Designing a nanobody against a GST N-terminal domain

How does a binder cover a patch of aromatic and small nonpolar side chains when charged groups sit right beside it? Burying the patch is generally favorable, but a charge that loses its water needs a polar partner. That is the problem at this site on a GST N-terminal domain-containing protein from Hyphomicrobiales. All structures here are computed models, and all binding outcomes are predictions drawn from them.

Target sequence: MLKLELIHKWACPYSARVRDFIEERGLQDRIAYLEVNETEGAKDRLAQLTGKTQVPCLVVDGEPILESRDIIQWLEQNTGGAQGAARA

Starting nanobody: EVQLVESGGGLVQPGGSLTLSCAASGFAAYEYEMAWYRQAPGKKRELVAGIGRLGGTDYMDSVKGRFTISRDNAKNSVYLQMNSLRAEDTAVYYCAAWGSGSPSPSYWGQGTLVTVSS

Numbering runs sequentially along each chain, with no antibody scheme. At the start, the nanobody's E33 and W98 rest against target W10, while framework residue L47 covers target A11, C12, P13 and A16. Its K44, R53 and D58 form salt bridges with target E24, E38 and K9, respectively. Every substitution is in the nanobody, and each variant is built on and compared with the running best.

1. P103V+S104F is predicted to bind better. In CDR3, V103 keeps the backbone hydrogen bond to target R19 and extends its packing from target Y33 to W10 and R19. F104 trades serine's hydrogen bond with target E23 for packing against target R19 and E23. The added nonpolar surface probably outweighs the lost bond, and both substitutions carry forward.

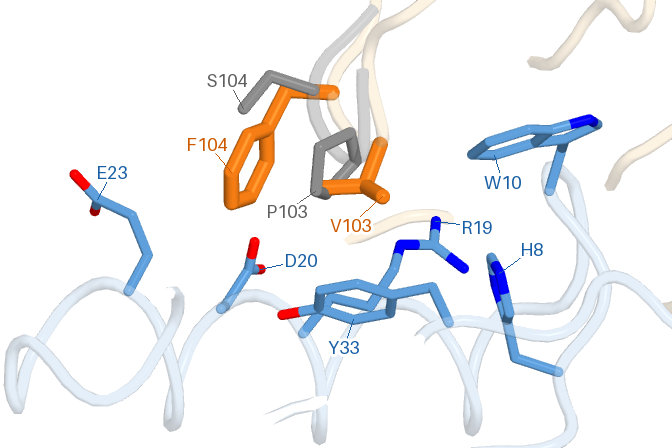
P103V+S104F near target W10, R19, E23 and Y33, with old side chains gray, new ones orange and target residues blue. Only one of the repeated predictions is pictured each time, with dashes for its possible hydrogen bonds; only those that persist from model to model count as bonds in the text.

2. G50S+W98P+F104M brings a large predicted loss. Beforehand, G50 in CDR2 grazes target A11, W98 lies against target W10 and A11, and F104 meets target R19 and E23. The variant cannot be placed reliably, so its contacts are unknown. Removing two aromatic rings or constraining CDR3 with proline could be responsible, as could crowding at position 50.

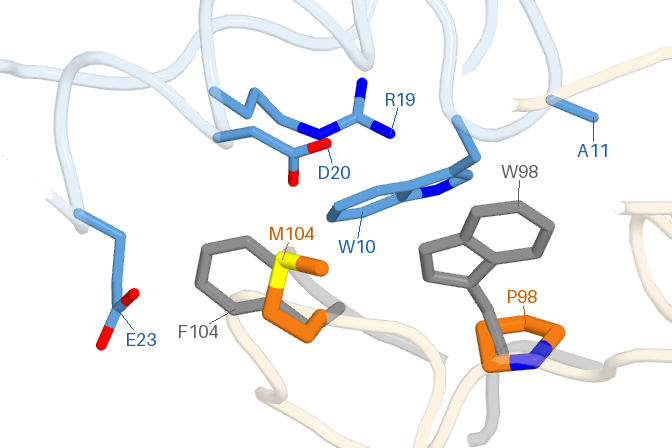
W98P and F104M laid onto the earlier pose, near target W10, A11, R19 and E23.

3. With E33A+R53K+P105R, predicted affinity rises. In CDR1, A33 still touches target W10 but removes a negative charge near target E35 and E38. In CDR2, K53 forms a salt bridge with target E38, which R53 now hardly reaches, while R105 in CDR3, like the proline, has no lasting contact. The nanobody shifts: framework Y37 gains a hydrogen bond to target D20, D58 loses its bridge to target K9, and L47 leaves target A11 and C12. Better charge matching is a likely explanation, and all three substitutions are kept.

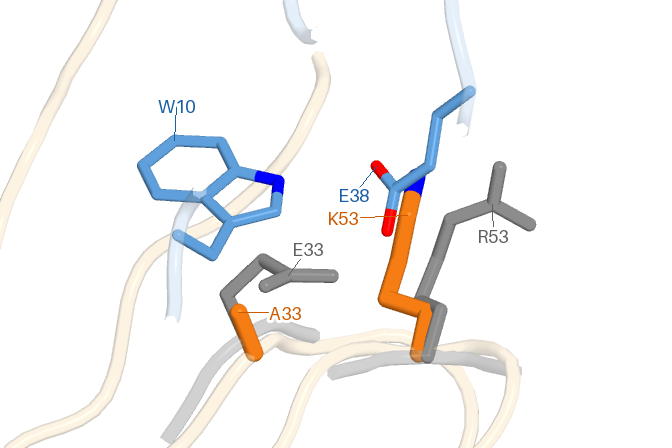
E33A and R53K beside target W10 and E38, with the old binder laid onto the new pose.

4. A33M makes predicted binding much weaker. Methionine reaches beyond target W10 to E35 and E38, and the pose moves. D58 regains target K9, but Y37 loses target D20 and K53 loses its bridge to target E38. A long side chain here seems to push the interface out of register.

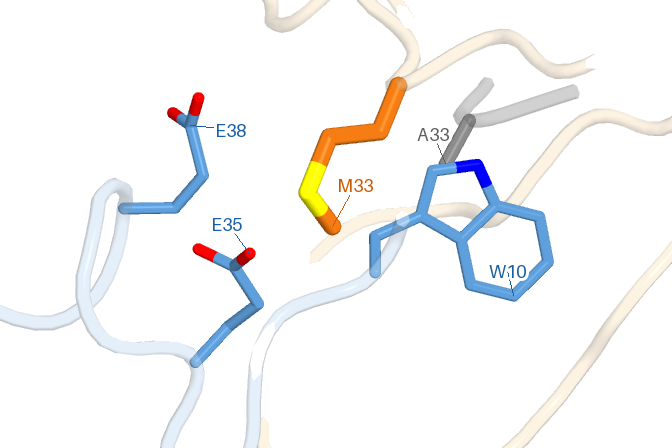
A33M with target W10, E35 and E38.

5. I51D+G56K leaves predicted binding about the same. Both CDR2 positions only skim target A11, before and after. K56 also brushes target N37, and L54 settles against that residue, apparently to little effect. Neither substitution is kept.

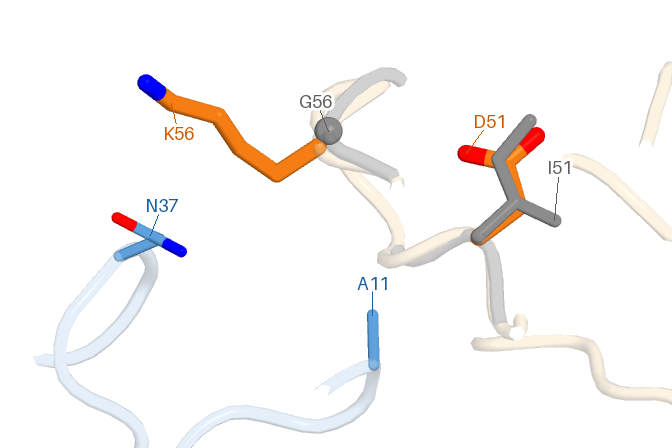
I51D+G56K near target A11 and N37.

6. D58E+F104H underperforms badly in silico. In the running best, D58 in CDR2 fits against target A11, C12 and P13, and F104 lies among target W10, R19, E23 and Y33. A longer acid and a more polar ring could disturb both patches, but there is no dependable model of the new contacts.

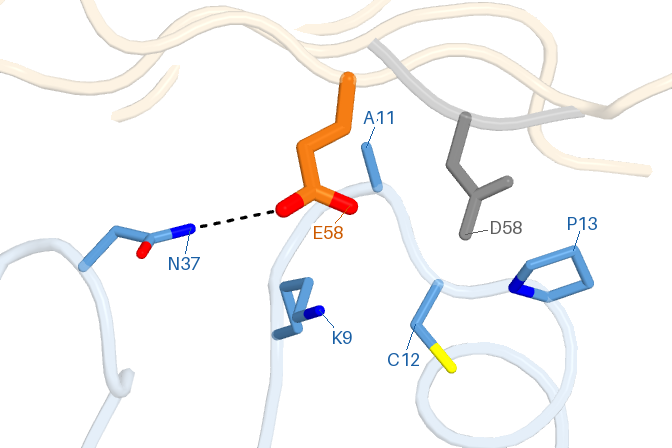
D58E with target K9, A11, C12 and P13.

7. For G56K+D58V, predicted affinity falls sharply. The pose is uncertain, leaving the fate of the contacts at target A11, C12 and P13 unknown. Since G56K is tolerated in variant 5, suspicion falls on the branched, nonpolar valine replacing D58.

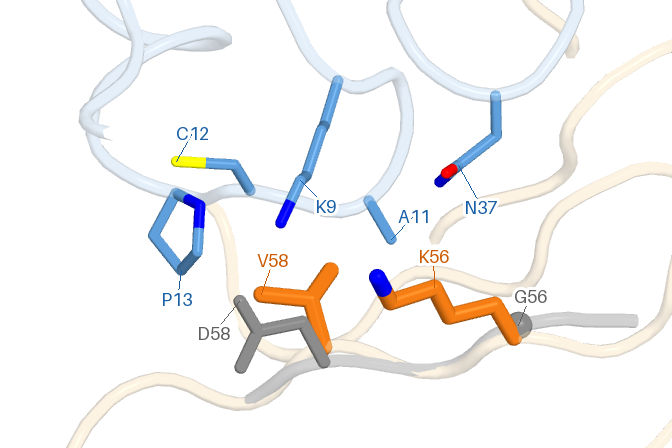
G56K+D58V laid onto the earlier pose, near target A11, C12, P13 and N37.

8. G50E+S106I is predicted to bind far worse. No trustworthy pose emerges. Glutamate adds bulk and charge where glycine just reaches target A11, and isoleucine lacks the hydroxyl with which S106, in CDR3, can hydrogen-bond to target E23. Either could explain the loss.

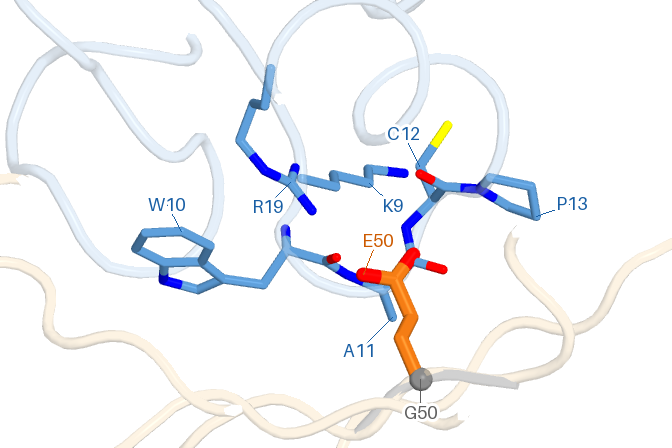
G50E laid onto the earlier pose, near target W10, A11 and C12.

9. W98L+G99Y gives a predicted loss. Leucine still meets target W10, which Y99, like the glycine, only grazes. S100 gains contact with that ring, but K53 loses its bridge to target E38 and F104 leaves target R19. These CDR3 changes may loosen the fit elsewhere.

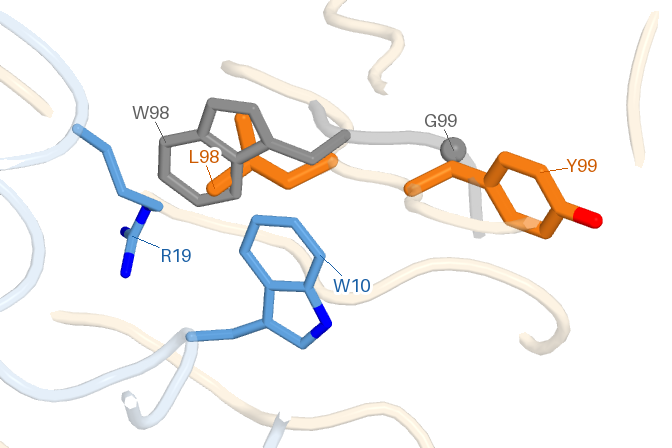
W98L+G99Y with target W10 and R19.

10. Predicted binding is much weaker with L54D+Y59L+S106F. In CDR2, position 54 loses its faint contact with target N37, while position 59 still skims target P13. F106 gives up the hydrogen bond to target E23. The pose shifts, restoring D58's bridge to target K9 but breaking the bonds from Y37 to target D20 and from K53 to target E38. Losing these partners for the target's acids is a plausible cause.

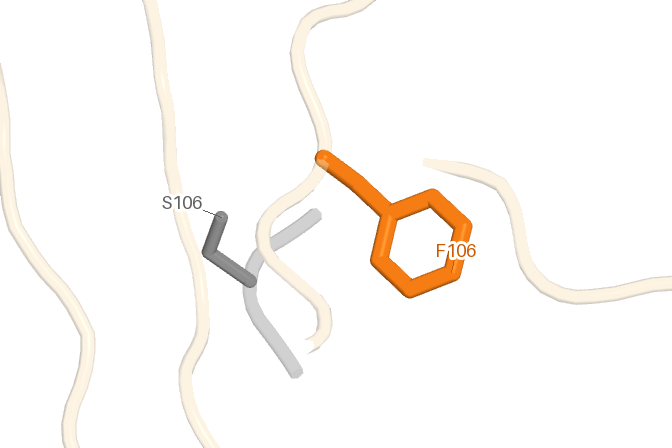
S106F, with the old binder laid onto the new pose and no target residue close enough to draw.

11. G101P+V103I is predicted to bind worse. Neither CDR3 position holds a steady contact before or after, as V103 no longer makes those seen in variant 1. The contacts do not explain this result.

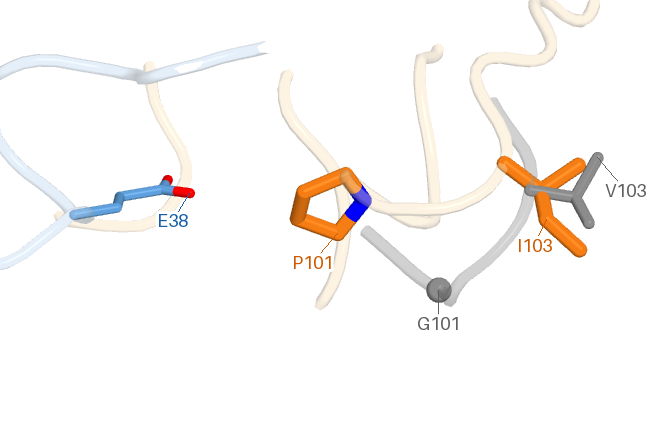
G101P+V103I and target E38, with the old binder laid onto the new pose.

12. S106T outperforms the running best in silico. Threonine preserves the hydrogen bond to target E23, and a backbone hydrogen bond to the same residue appears. Its branched side chain may steady this end of CDR3 in a suitable shape. The substitution acts alone here, and it carries forward.

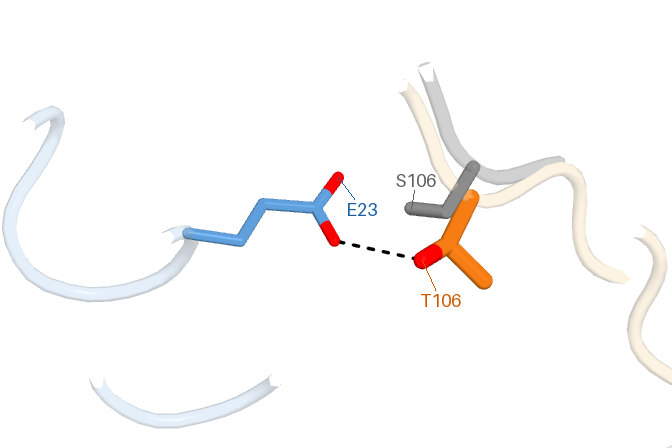
S106T beside target E23.

13. With W98L alone, predicted affinity falls. Leucine keeps contact with target W10 and D61 gains a hydrogen bond to target Y14, but T106 loses its bonds to target E23 and Y37 its packing against target D20. The broad tryptophan ring may help position the rest of the interface.

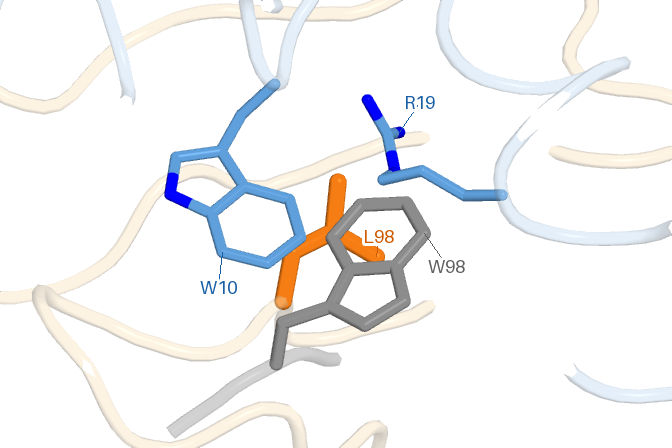
W98L with target W10 and R19.

14. G50R+G99N produces a large predicted loss. The variant has no reliable placement. G99 has no regular target contact to lose, whereas G50 sits by target A11, so crowding by arginine is the likelier cause, though it is not isolated.

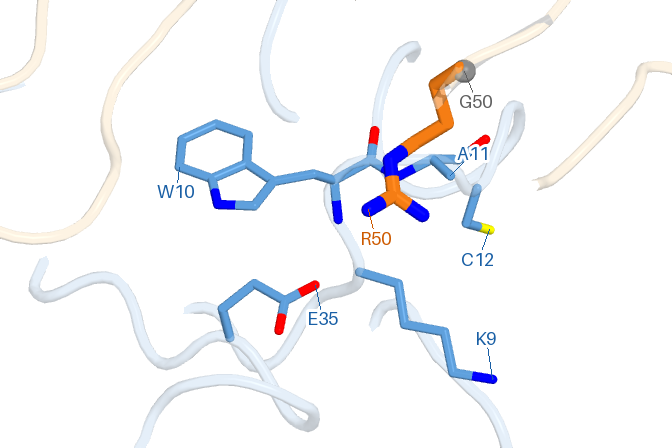
G50R laid onto the earlier pose, near target K9, W10, A11 and E35.

15. G50W+T106R is predicted to bind far worse. Again the new contacts cannot be read. Tryptophan may be too bulky beside target A11, and arginine, although opposite in charge to target E23, removes the threonine that bonds to it.

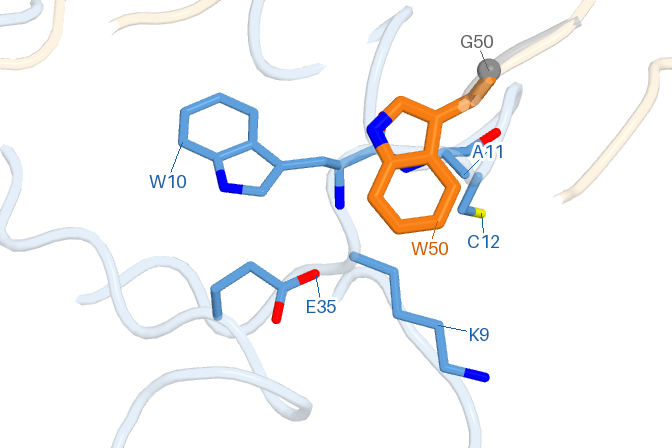
G50W laid onto the earlier pose, near target W10, A11 and C12.

16. G52D+W98I underperforms in silico. In CDR2, where glycine only brushes target A11, D52 makes a hydrogen bond to target N37, and I98 stays against target W10. As in variant 13, D61 gains target Y14 while T106 loses target E23, which suggests that replacing the tryptophan is the costly part.

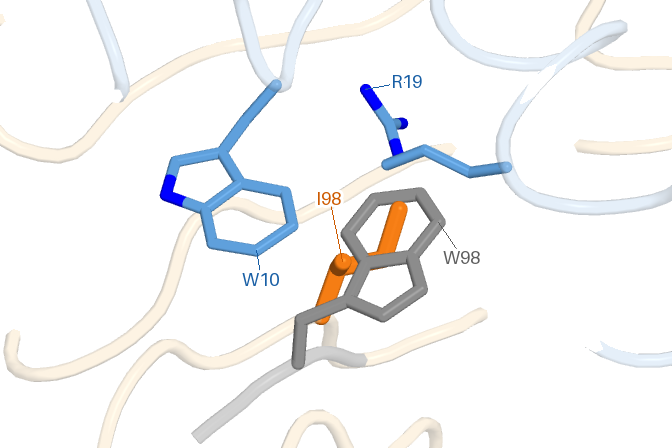
W98I with target W10 and R19.

17. K53R+G99L leaves predicted affinity essentially unchanged. Arginine keeps lysine's packing and salt bridge with target E38, and position 99 stays clear of the target. Either positive side chain appears to serve at 53, and the running best stands.

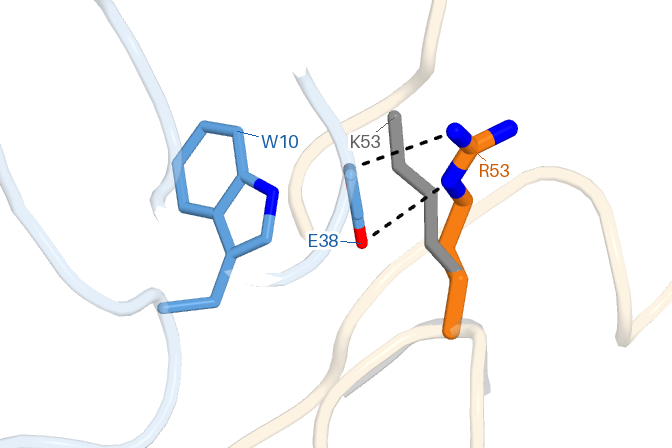
K53R with target W10 and E38.

18. G56V+W98L+S100L performs on a par with the running best in silico. L98 still meets target W10, V56 skims target N37 as well as A11, and position 100 remains without a lasting contact. K53 adds a backbone hydrogen bond to target E38, which L54 now also touches. These CDR2 gains may offset the cost of W98L seen in variant 13, but the variant is not kept.

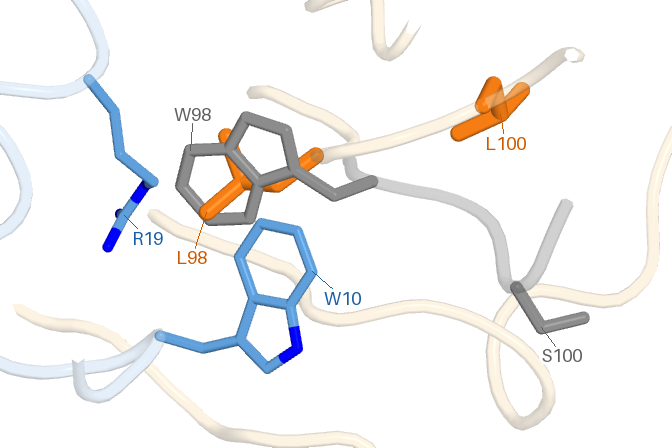
W98L and S100L with target W10 and R19.

The best design overall is variant 12, which carries E33A+R53K+P103V+S104F+P105R+S106T. Its predicted binding is far stronger than the starting nanobody's, and its interface is modeled with confidence.

Final sequence: EVQLVESGGGLVQPGGSLTLSCAASGFAAYEYAMAWYRQAPGKKRELVAGIGKLGGTDYMDSVKGRFTISRDNAKNSVYLQMNSLRAEDTAVYYCAAWGSGSVFRTYWGQGTLVTVSS

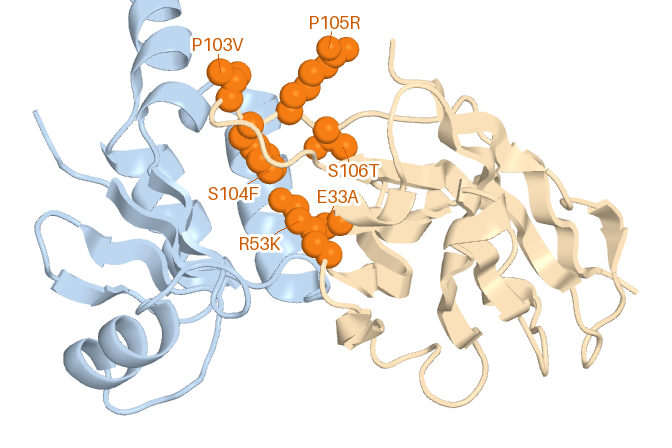
The final complex, with the target pale blue, the nanobody pale orange and side chains that differ from the start as orange spheres.

What does this target want from a binder? The predictions favor aromatic cover for target W10, supplied by W98 and F104, with F104 also reaching target R19 and Y33. Beside them, position 33 does best as a small, neutral alanine. L47 and D58 cover target A11, C12, P13 and A16 between them. The target's acids are met by polar partners: Y37 for target D20, T106 for target E23, K44 for target E24, and lysine or arginine at 53 for target E38.

The predictions argue against a long or acidic side chain at nanobody position 33, and against an aliphatic one at 98, which at best breaks even alongside other changes. They also favor keeping G50, D58 and a hydroxyl at 106. Every variant that removes one of these shows a large predicted loss, although each carries other substitutions that may share the blame.